# Nanobody mutations at the ADP-ribosyl-(dinitrogen reductase) hydrolase interface

The target is ADP-ribosyl-(dinitrogen reductase) hydrolase from Xanthomonadales, possibly just one domain of it. The binder is a nanobody, a single antibody domain that recognises its target mainly through three loops, CDR1, CDR2 and CDR3. Residues are numbered sequentially along each chain shown.

Target sequence: MDNIKISKATLDKLKSKHDLTEKDVFEAIANRSGHLLRDTREKHRTDPPTMWFVAYTNHRRLIKVCVMQRDDGIHVKTAYDANETEIIIYRVHGKPTDF

Starting design: QVQLVESGGGSVQPGGSLRLSCVVSGYTDRTLFRGWFRQVPGKGLEWVSGIERKSGDTYYADSVKGRFTISQDNAKNTVYLQMNSLKPEDTAMYYCAAVIDEPERDRITLYWGKGTQVTVSS

In silico complex, binder last:
């Protein structure tokens, strides 16, 4: 399993803007049952590409997590409550088994 | 360099007990949280239990509450999982994990061990 890294700036943003902690993010990563999807929107193209998924925390909060895969592990770029559109897209393409 | 080494896995009959240990080396005074995850082959990862290093507060998944006990020995940089009243559905690879503060890189990192197998069968 790859190591998972979260910068302090990202943690501060998750707490202040989304009321999420590192535990919520690690739980969602562990609970992921669907695929990682590439963010293919033209204005959001990155190198390395941003990947995303939707998963539950251990307290049934459904969040979207965005990551970049790098040589030293998986870097969390952001996370927040998934909106209805993201959930629908993820169900179709991510194919999770628990929602 | 952080290393996590699990031990204590094995085979037992239903109702039996096992005690898992995980030794964390490297940056051990910066550990924020330690815990256990498990994985059945072909299934997703499942969180099992965790303990905060400073406060000693413990957390458990509903599926193991009352049967499993997490504890730590900070002098030995070790976390333990006492598993009692084991059931066939507890059969899995058990992974130790640690959340470590890396102030020189202005981040936190979740590190994983290689896992130890637990098999519960009649």
């Amino acid at each position: 399993m790859d190591n998972i890294k979260i910068s302090k700036a990202t943690l501060d943003k998750l707490k202040s803007k989304h009321d999420l902690t590192e535990k919520d993010v690690f739980e969602a990563i562990a609970n992921r049952s669907g695929h990682l999807l590439r963010d293919t929107r033209e204005k959001h193209r990155t190198d390395p590409p941003t990947m995303w998924f939707v998963a539950y925390t251990n307290h049934r909060r459904l969040i979207k997590v965005c990551v970049m895969q790098r040589d030293d592990g998986i870097h969390v770029k952001t996370a927040y409550d998934a909106n209805e559109t993201e959930i629908i897209i993820y169900r179709v393409h991510g194919k999770p088994t628990d929602f | 360099q952080v290393q996590l080494v699990e031990s204590g896995g094995g085979s037992v009959q239903p109702g039996g007990s096992l005690r898992l240990s995980c030794v964390v080396s490297g940056y051990t005074d910066r550990t924020l949280f330690r815990g256990w995850f498990r994985q059945v082959p072909g299934k997703g990862l499942e969180w099992v239990s965790g303990i905060e290093r400073k406060s000693g507060d413990t957390y458990y998944a509903d599926s193991v509450k009352g049967r499993f006990t997490i504890s730590q020995d900070n002098a030995k940089n070790t976390v333990y999982l006492q598993m009692n009243s084991l059931k066939p559905e507890d059969t899995a690879m058990y992974y130790c994990a640690a959340v470590i503060d890396e102030p020189e890189r202005d981040r936190i990192t979740l590190y994983w061990g290689k896992g130890t197998q637990v098999t519960v069968s009649s």

Structures and outcomes alike are computed, not measured: every effect reported here rests on how a structure prediction model scores the interface.

In the starting model, CDR3 does most of the work. Its Asp106, Ile108 and Leu110 pair backbone to backbone with Lys8, Ile6 and Ile4, along an edge strand of the target. The side chains of Ile108 and Leu110 reach target Phe26, as does Val99, while Asp101 forms a salt bridge with target Lys8. Arg107 lies close to target Lys5, a like charge. Tyr111 covers target Asn3, and Phe33 in CDR1 rests on target Lys23. Framework residues help too: Phe37 and Leu45 touch target Ala30, and the side chain of Trp112 hydrogen-bonds to the backbone of target Asp2.

This design is the first parent. A variant replaces it only if it is predicted to do better.

## Glycine for Glu52, phenylalanine for Arg107, glutamate for Leu110

Q: With respect to the target, does the variant with glycine in place of Glu52, phenylalanine in place of Arg107 and glutamate in place of Leu110 bind more tightly than the parent?

A: No; predicted binding is far weaker, and the parent stays. The model no longer places the binder reliably, so no new contacts can be read. In the parent, Leu110 sits against target Ile4 and Phe26. A charged glutamate is a poor match for those greasy neighbors, which may contribute, but the three mutations are not separated.

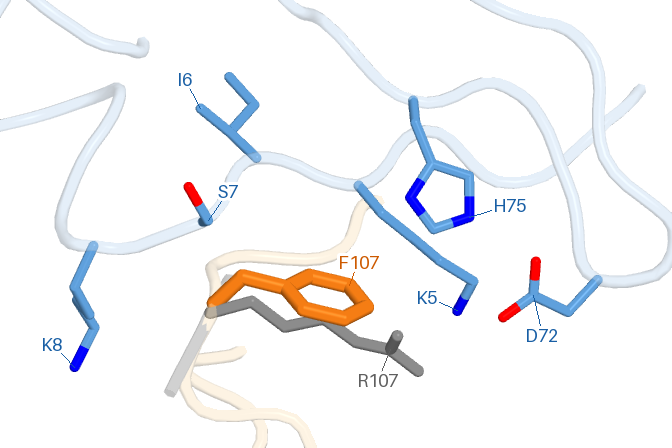
Phenylalanine in place of Arg107, laid onto the parent's pose, with the old side chain gray, the new one orange and target residues, including Lys5, Asp72 and His75, blue. These views use one predicted model apiece and draw its polar contacts as dashes; the text goes by what most predictions agree on, which may be fewer bonds.

## Lysine for Tyr111

Q: If we introduced lysine in place of Tyr111, at the end of CDR3, should we expect the binder to improve?

A: No, expect a decline; the parent is kept. Tyr111 lies against target Asn3, whereas Lys111 makes only slight contact there. Arg107 gains contact with target Ser7 and Thr109 a hydrogen bond to target Lys5, yet the prediction still falls. Losing the aromatic ring over Asn3 is a likely reason.

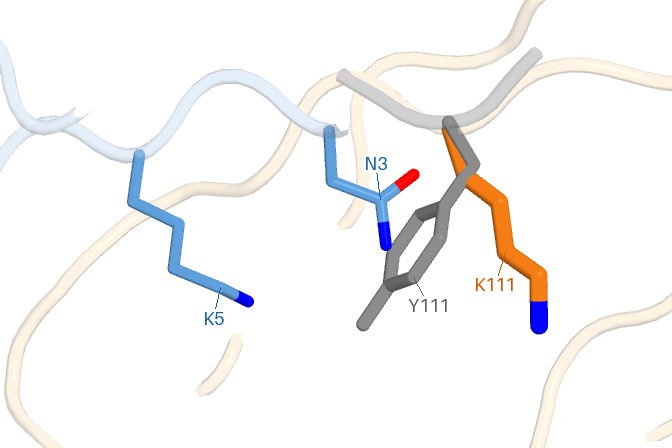
Lysine in place of Tyr111, with target Asn3 and Lys5.

## Tryptophan for Tyr59

Q: If tryptophan were put in place of Tyr59, in CDR2, would you call the result a stronger or weaker binder?

A: Stronger, by prediction, and this variant becomes the parent. Tyr59 has only a glancing contact with target Lys23, while Trp59 settles against target Asn58. Nearby, Trp47 also picks up target Glu27. The larger aromatic surface probably helps, and as a single mutation it takes the credit cleanly.

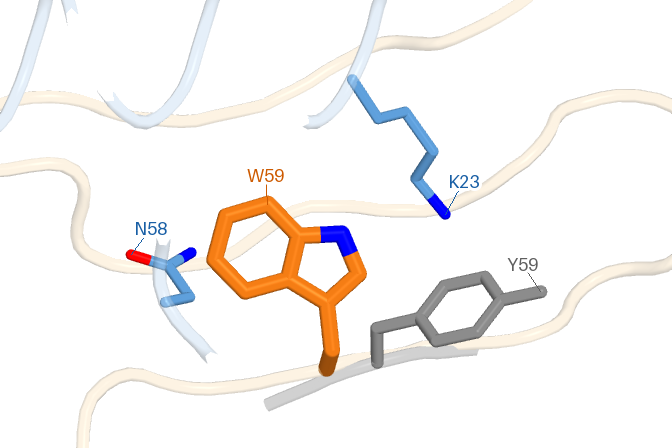
Tryptophan in place of Tyr59, with target Lys23 and Asn58.

## Leucine for Val99, glutamate for Asp101, arginine for Tyr111

Q: I'm deciding whether to order the variant with leucine in place of Val99, glutamate in place of Asp101 and arginine in place of Tyr111. Does it bind the target better or worse than the parent?

A: Worse; predicted binding drops sharply, so the parent stands. No dependable pose remains to compare. The parent has Val99 against target Phe26, Asp101 bridged to target Lys8 and Tyr111 on target Asn3. All three sites change at once, and even the charge-preserving swap at 101 cannot be judged alone.

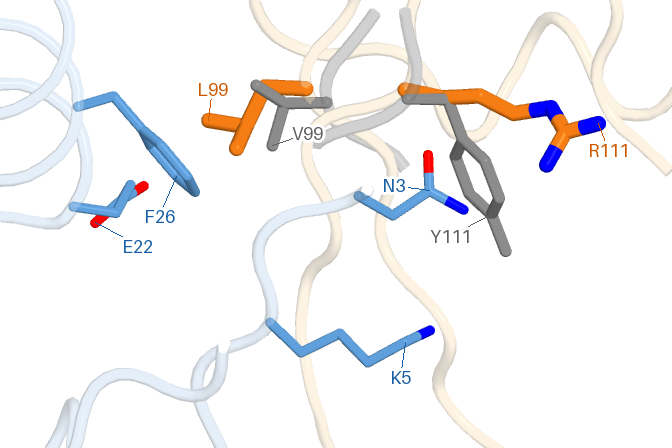
Leucine in place of Val99 and arginine in place of Tyr111, with target Asn3, Lys5, Glu22 and Phe26.

## Glycine for Asp106, tyrosine for Arg107, valine for Ile108

Q: Assess whether glycine in place of Asp106, tyrosine in place of Arg107 and valine in place of Ile108 damage binding to the target.

A: They don't; binding is predicted to improve, and this variant is the new parent. Arg107 had a salt bridge with target Asp72 but also crowded Lys5 with like charge. Tyr107 instead spreads over target Lys5, Ile6, Ser7 and His75. Gly106 and Val108 keep their backbone bonds to Lys8 and Ile6. Removing the charge clash may help, though the gain belongs to the trio.

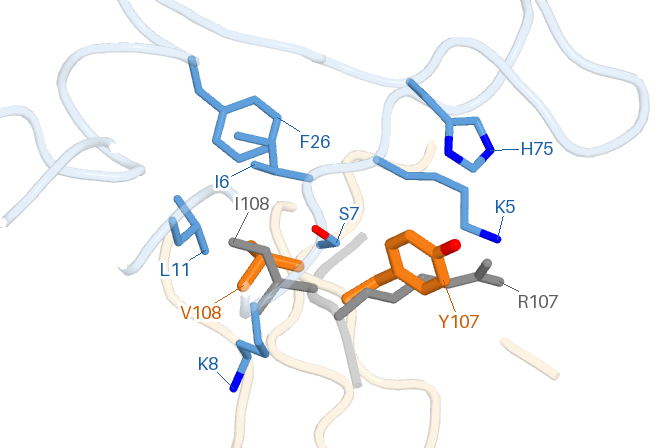
Valine in place of Ile108 and tyrosine in place of Arg107, with target residues including Lys5, Ile6, Phe26 and His75.

## Aspartate for Gly106

Q: Does aspartate in place of Gly106 disrupt the binder's association with the target?

A: Yes, association is predicted to weaken, and the parent keeps glycine. Asp106 retains the backbone hydrogen bond to target Lys8 and adds side-chain contact with it; Phe33 also reaches target Phe26. These contacts look richer, not poorer, so they don't explain the decline. Since this mutation is made alone, it does suggest that glycine suits this position better.

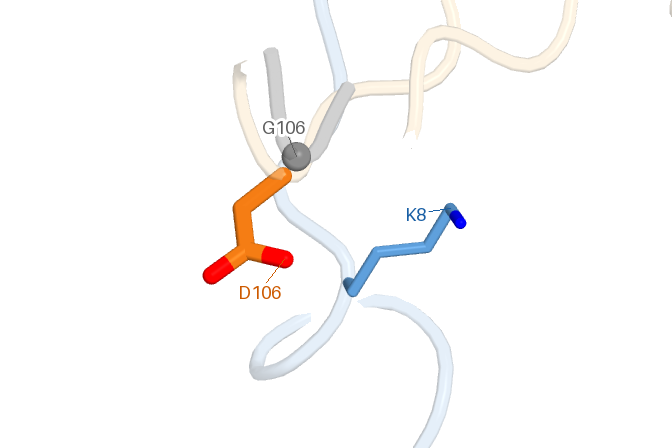
Aspartate in place of Gly106, with target Lys8.

## Methionine for Phe33, tryptophan for Arg53, isoleucine for Thr109

Q: With respect to the target, does the variant with methionine in place of Phe33, tryptophan in place of Arg53 and isoleucine in place of Thr109 bind more tightly than the parent?

A: No; binding is predicted to be far weaker, and the parent remains. Met33 still rests on target Lys23, and Ile109 still covers target Asn3 and Lys5. Residue 53, in CDR2, has no steady target contact either way. Trp47 moves from target Asn58 to Phe26. Such small shifts don't account for so large a loss.

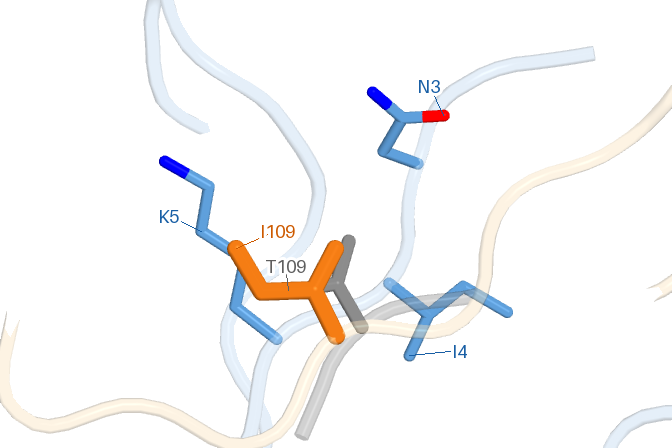
Isoleucine in place of Thr109, with target Asn3, Ile4 and Lys5.

## Tryptophan for Asp101, glutamine for Tyr107, leucine for Tyr111

Q: If we introduced tryptophan in place of Asp101, glutamine in place of Tyr107 and leucine in place of Tyr111, should we expect the binder to improve?

A: No, expect a steep decline; the parent holds. Trp101 touches target Lys8 but cannot form Asp101's salt bridge. Gln107 keeps only Lys5 from Tyr107's wider footprint, while Leu111 still covers Asn3. Glu102 gains a salt bridge with target Lys5, but Glu52 loses its own with target Lys23. Lost charge pairing is a plausible factor, shared among three mutations.

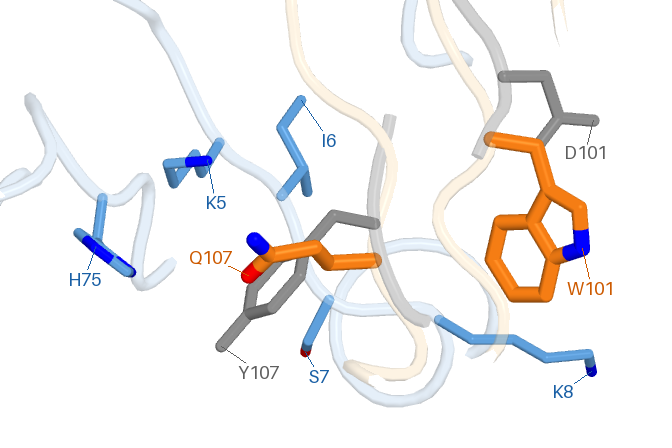
Glutamine in place of Tyr107 and tryptophan in place of Asp101, with target residues including Lys5, Lys8 and His75.

## Leucine for Val108

Q: If leucine were put in place of Val108, would you call the result a stronger or weaker binder?

A: Much weaker, by prediction, so valine stays in the parent. The backbone bond to target Ile6 survives, as does packing on target Leu11 and Phe26. Leu108 gives up target Lys8 for Glu22, and Trp47 loses Asn58. Leucine is greasy like valine but larger, so size may be the problem here.

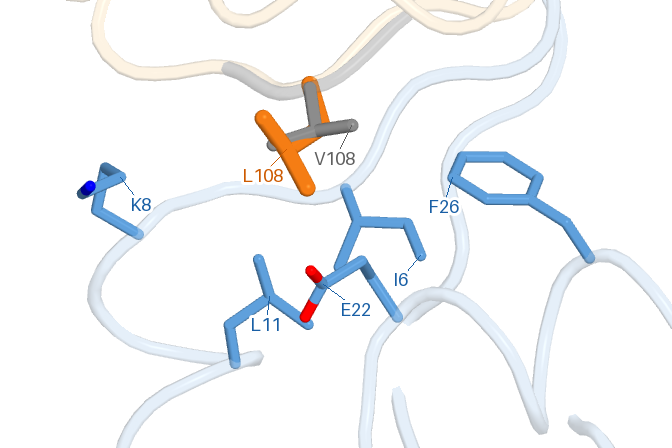
Leucine in place of Val108, with target Ile6, Lys8, Leu11, Glu22 and Phe26.

## Isoleucine for Phe33, Val108 and Leu110

Q: I'm deciding whether to order the variant with isoleucine in place of Phe33, Val108 and Leu110. Does it bind the target better or worse than the parent?

A: Worse; the predicted drop is large, and the parent is unchanged. Ile33 touches target Phe26 as well as Lys23, and Ile110 keeps Leu110's contacts. Ile108 holds its backbone bond but no longer packs on Phe26 or Lys8, and Glu52 loses its salt bridge with target Lys23. Those losses may matter, but no single mutation can be blamed.

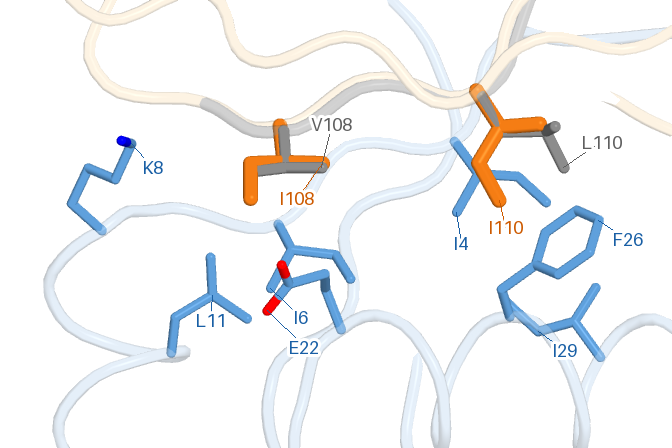
Isoleucine in place of Val108 and Leu110, with target residues including Ile4, Ile6, Leu11 and Phe26.

## Phenylalanine for Leu110

Q: Assess whether phenylalanine in place of Leu110 damages binding to the target.

A: It does; binding is predicted to suffer badly, and leucine is retained. Phe110 keeps the backbone bond to target Ile4, still packs on Ile4 and Phe26, and even adds Ile29. Trp47, however, loses target Asn58. The extra bulk may fit poorly, since greasy contact itself isn't lacking.

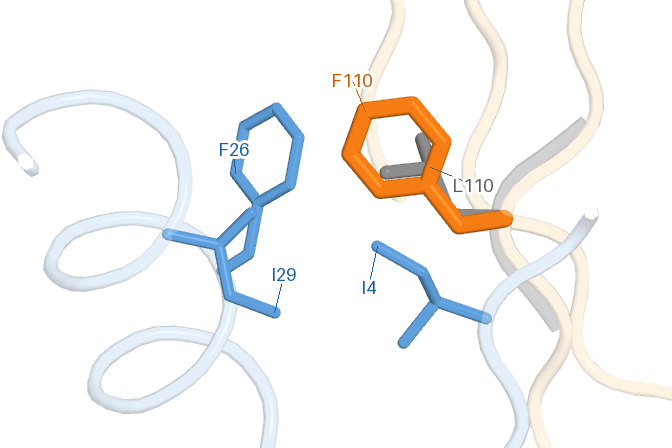
Phenylalanine in place of Leu110, with target Ile4, Phe26 and Ile29.

## Tyrosine for Phe33, leucine for Gly106, methionine for Leu110, arginine for Tyr111

Q: Does the variant with tyrosine in place of Phe33, leucine in place of Gly106, methionine in place of Leu110 and arginine in place of Tyr111 disrupt the binder's association with the target?

A: Yes, severely, according to the prediction, and the parent carries on. Tyr33 loses steady contact with target Lys23, Met110 no longer packs on Ile4, and Arg111 only grazes Asn3. The backbone bonds at 106 and 110 persist. Thinner side-chain contact is the likely theme, with the blame undivided.

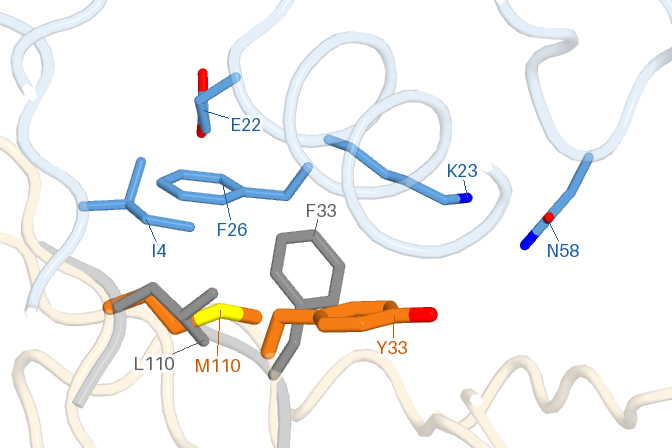
Methionine in place of Leu110 and tyrosine in place of Phe33, with target residues including Ile4, Lys23 and Phe26.

## Serine for Tyr111

Q: With respect to the target, does the variant with serine in place of Tyr111 bind more tightly than the parent?

A: No; binding is predicted to be far weaker, and tyrosine stays. Ser111 scarcely reaches target Asn3, which Tyr111 covers, and the salt bridge between Glu52 and target Lys23 disappears as well. Serine is probably too small to replace the ring.

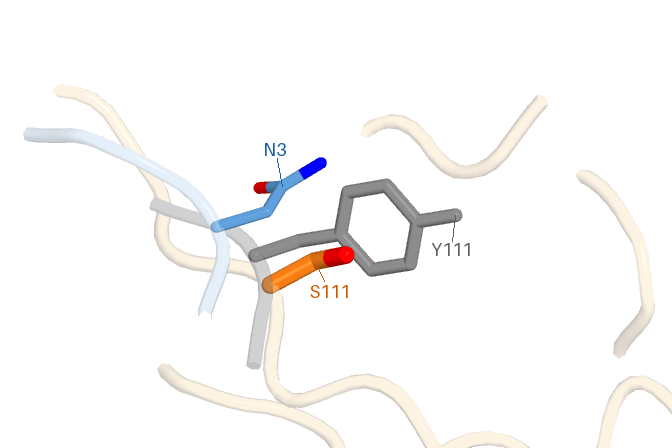
Serine in place of Tyr111, with target Asn3.

## Tryptophan for Phe33, tyrosine for Gly106, histidine for Tyr111

Q: If we introduced tryptophan in place of Phe33, tyrosine in place of Gly106 and histidine in place of Tyr111, should we expect the binder to improve?

A: No, expect a decline; the parent survives. His111 adds a hydrogen bond to target Asn3, and Glu102 gains a salt bridge with Lys5. Against that, Trp33 swaps target Lys23 for Phe26, Trp47 and Trp59 both leave Asn58, and Val108 leaves Phe26. The lost packing may outweigh the new polar contacts.

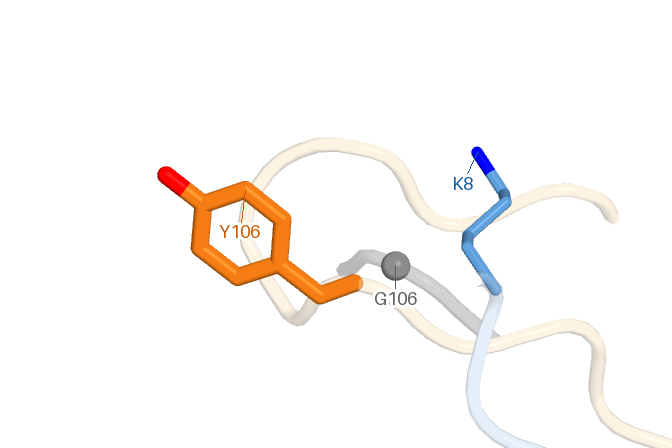
Tyrosine in place of Gly106, with target Lys8.

## Leucine for Trp59, aspartate for Gly106 and Tyr107, tyrosine for Val108

Q: If leucine were put in place of Trp59, aspartate in place of both Gly106 and Tyr107, and tyrosine in place of Val108, would you call the result a stronger or weaker binder?

A: Far weaker, by prediction, leaving the parent in place. The model finds no trustworthy pose. At stake are Trp59's packing and hydrogen bond with target Asn58, Tyr107's broad contact and Val108's greasy one. Several good contacts are put at risk together, so the individual costs stay unknown.

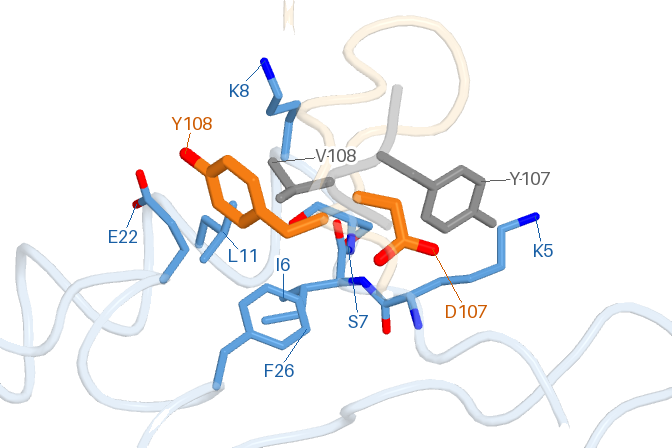
Tyrosine in place of Val108 and aspartate in place of Tyr107, laid onto the parent's pose, with target residues including Lys5, Ile6, Leu11 and Phe26.

## Isoleucine for Thr31, methionine for Phe33, leucine for Arg105, isoleucine for Thr109

Q: I'm deciding whether to order the variant with isoleucine in place of Thr31, methionine in place of Phe33, leucine in place of Arg105 and isoleucine in place of Thr109. Does it bind the target better or worse than the parent?

A: Better; binding is predicted to improve, and this variant becomes the parent. Met33 reaches target Phe26 as well as Lys23, and Ile109 keeps Thr109's contacts with Asn3 and Lys5. Residues 31 and 105 have no steady target contact before or after. Met33 and Ile109 also appeared in the losing variant with Trp53, so their value seems to depend on their companions.

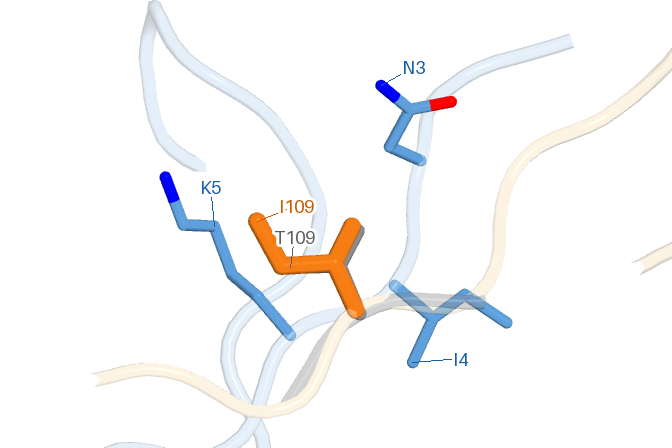
Isoleucine in place of Thr109, with target Asn3, Ile4 and Lys5.

## Histidine for Val99

Q: Assess whether histidine in place of Val99 damages binding to the target.

A: It does; the predicted loss is large, and the parent keeps valine. Val99 packs on target Phe26, but with His99 the model has no reliable pose. Histidine is more polar, probably a poor exchange beside that greasy ring.

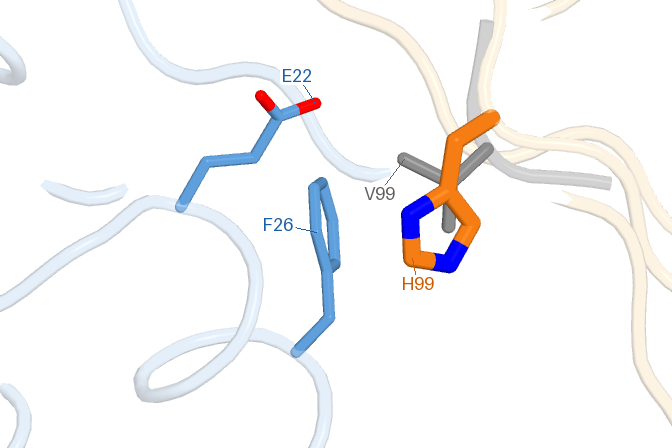
Histidine in place of Val99, with target Glu22 and Phe26.

## The best design

The last parent is the overall best, predicted to be far better than the start. It carries Ile31, Met33, Trp59, Leu105, Gly106, Tyr107, Val108 and Ile109.

Final design: QVQLVESGGGSVQPGGSLRLSCVVSGYTDRILMRGWFRQVPGKGLEWVSGIERKSGDTWYADSVKGRFTISQDNAKNTVYLQMNSLKPEDTAMYYCAAVIDEPELGYVILYWGKGTQVTVSS

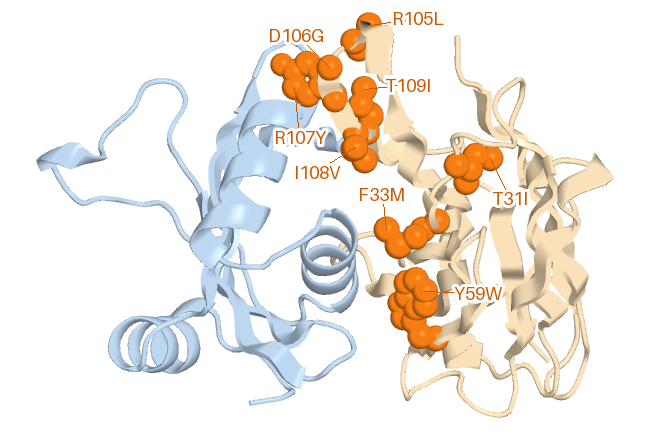
The whole final complex, with the target pale blue, the binder pale orange and the side chains that differ from the start as orange spheres.

## What this target wants from a binder

The predictions favor a CDR3 that pairs with the target's edge strand through the backbones of residues 106, 108 and 110, with carefully sized side chains. Leucine is the best choice tried at 110, and phenylalanine alone is costly. Valine suits 108 in the current design, where leucine alone is costly. Glycine at 106 beats aspartate in a direct comparison. Valine at 99 should stay greasy against target Phe26.

Aromatic residues serve the edges. Tyr111 over target Asn3 is preferred to lysine or serine, each tested alone, and Trp59 against Asn58 is a clear single gain. Tyr107 also looks useful across Lys5 and His75, though it arrived with partners.

Near target Lys8 and Lys23, the acids Asp101 and Glu52 offer sensible charge pairing, but their replacements were never tested alone. Met33 and Ile109 remain conditional, helpful in one combination and not in another.

What to avoid, on these predictions, is oversized side chains at 108 and 110, loss of the ring at 111 and polarity at 99. Extra contacts alone are no guarantee: Asp106 and Phe110 both add some and still fare worse.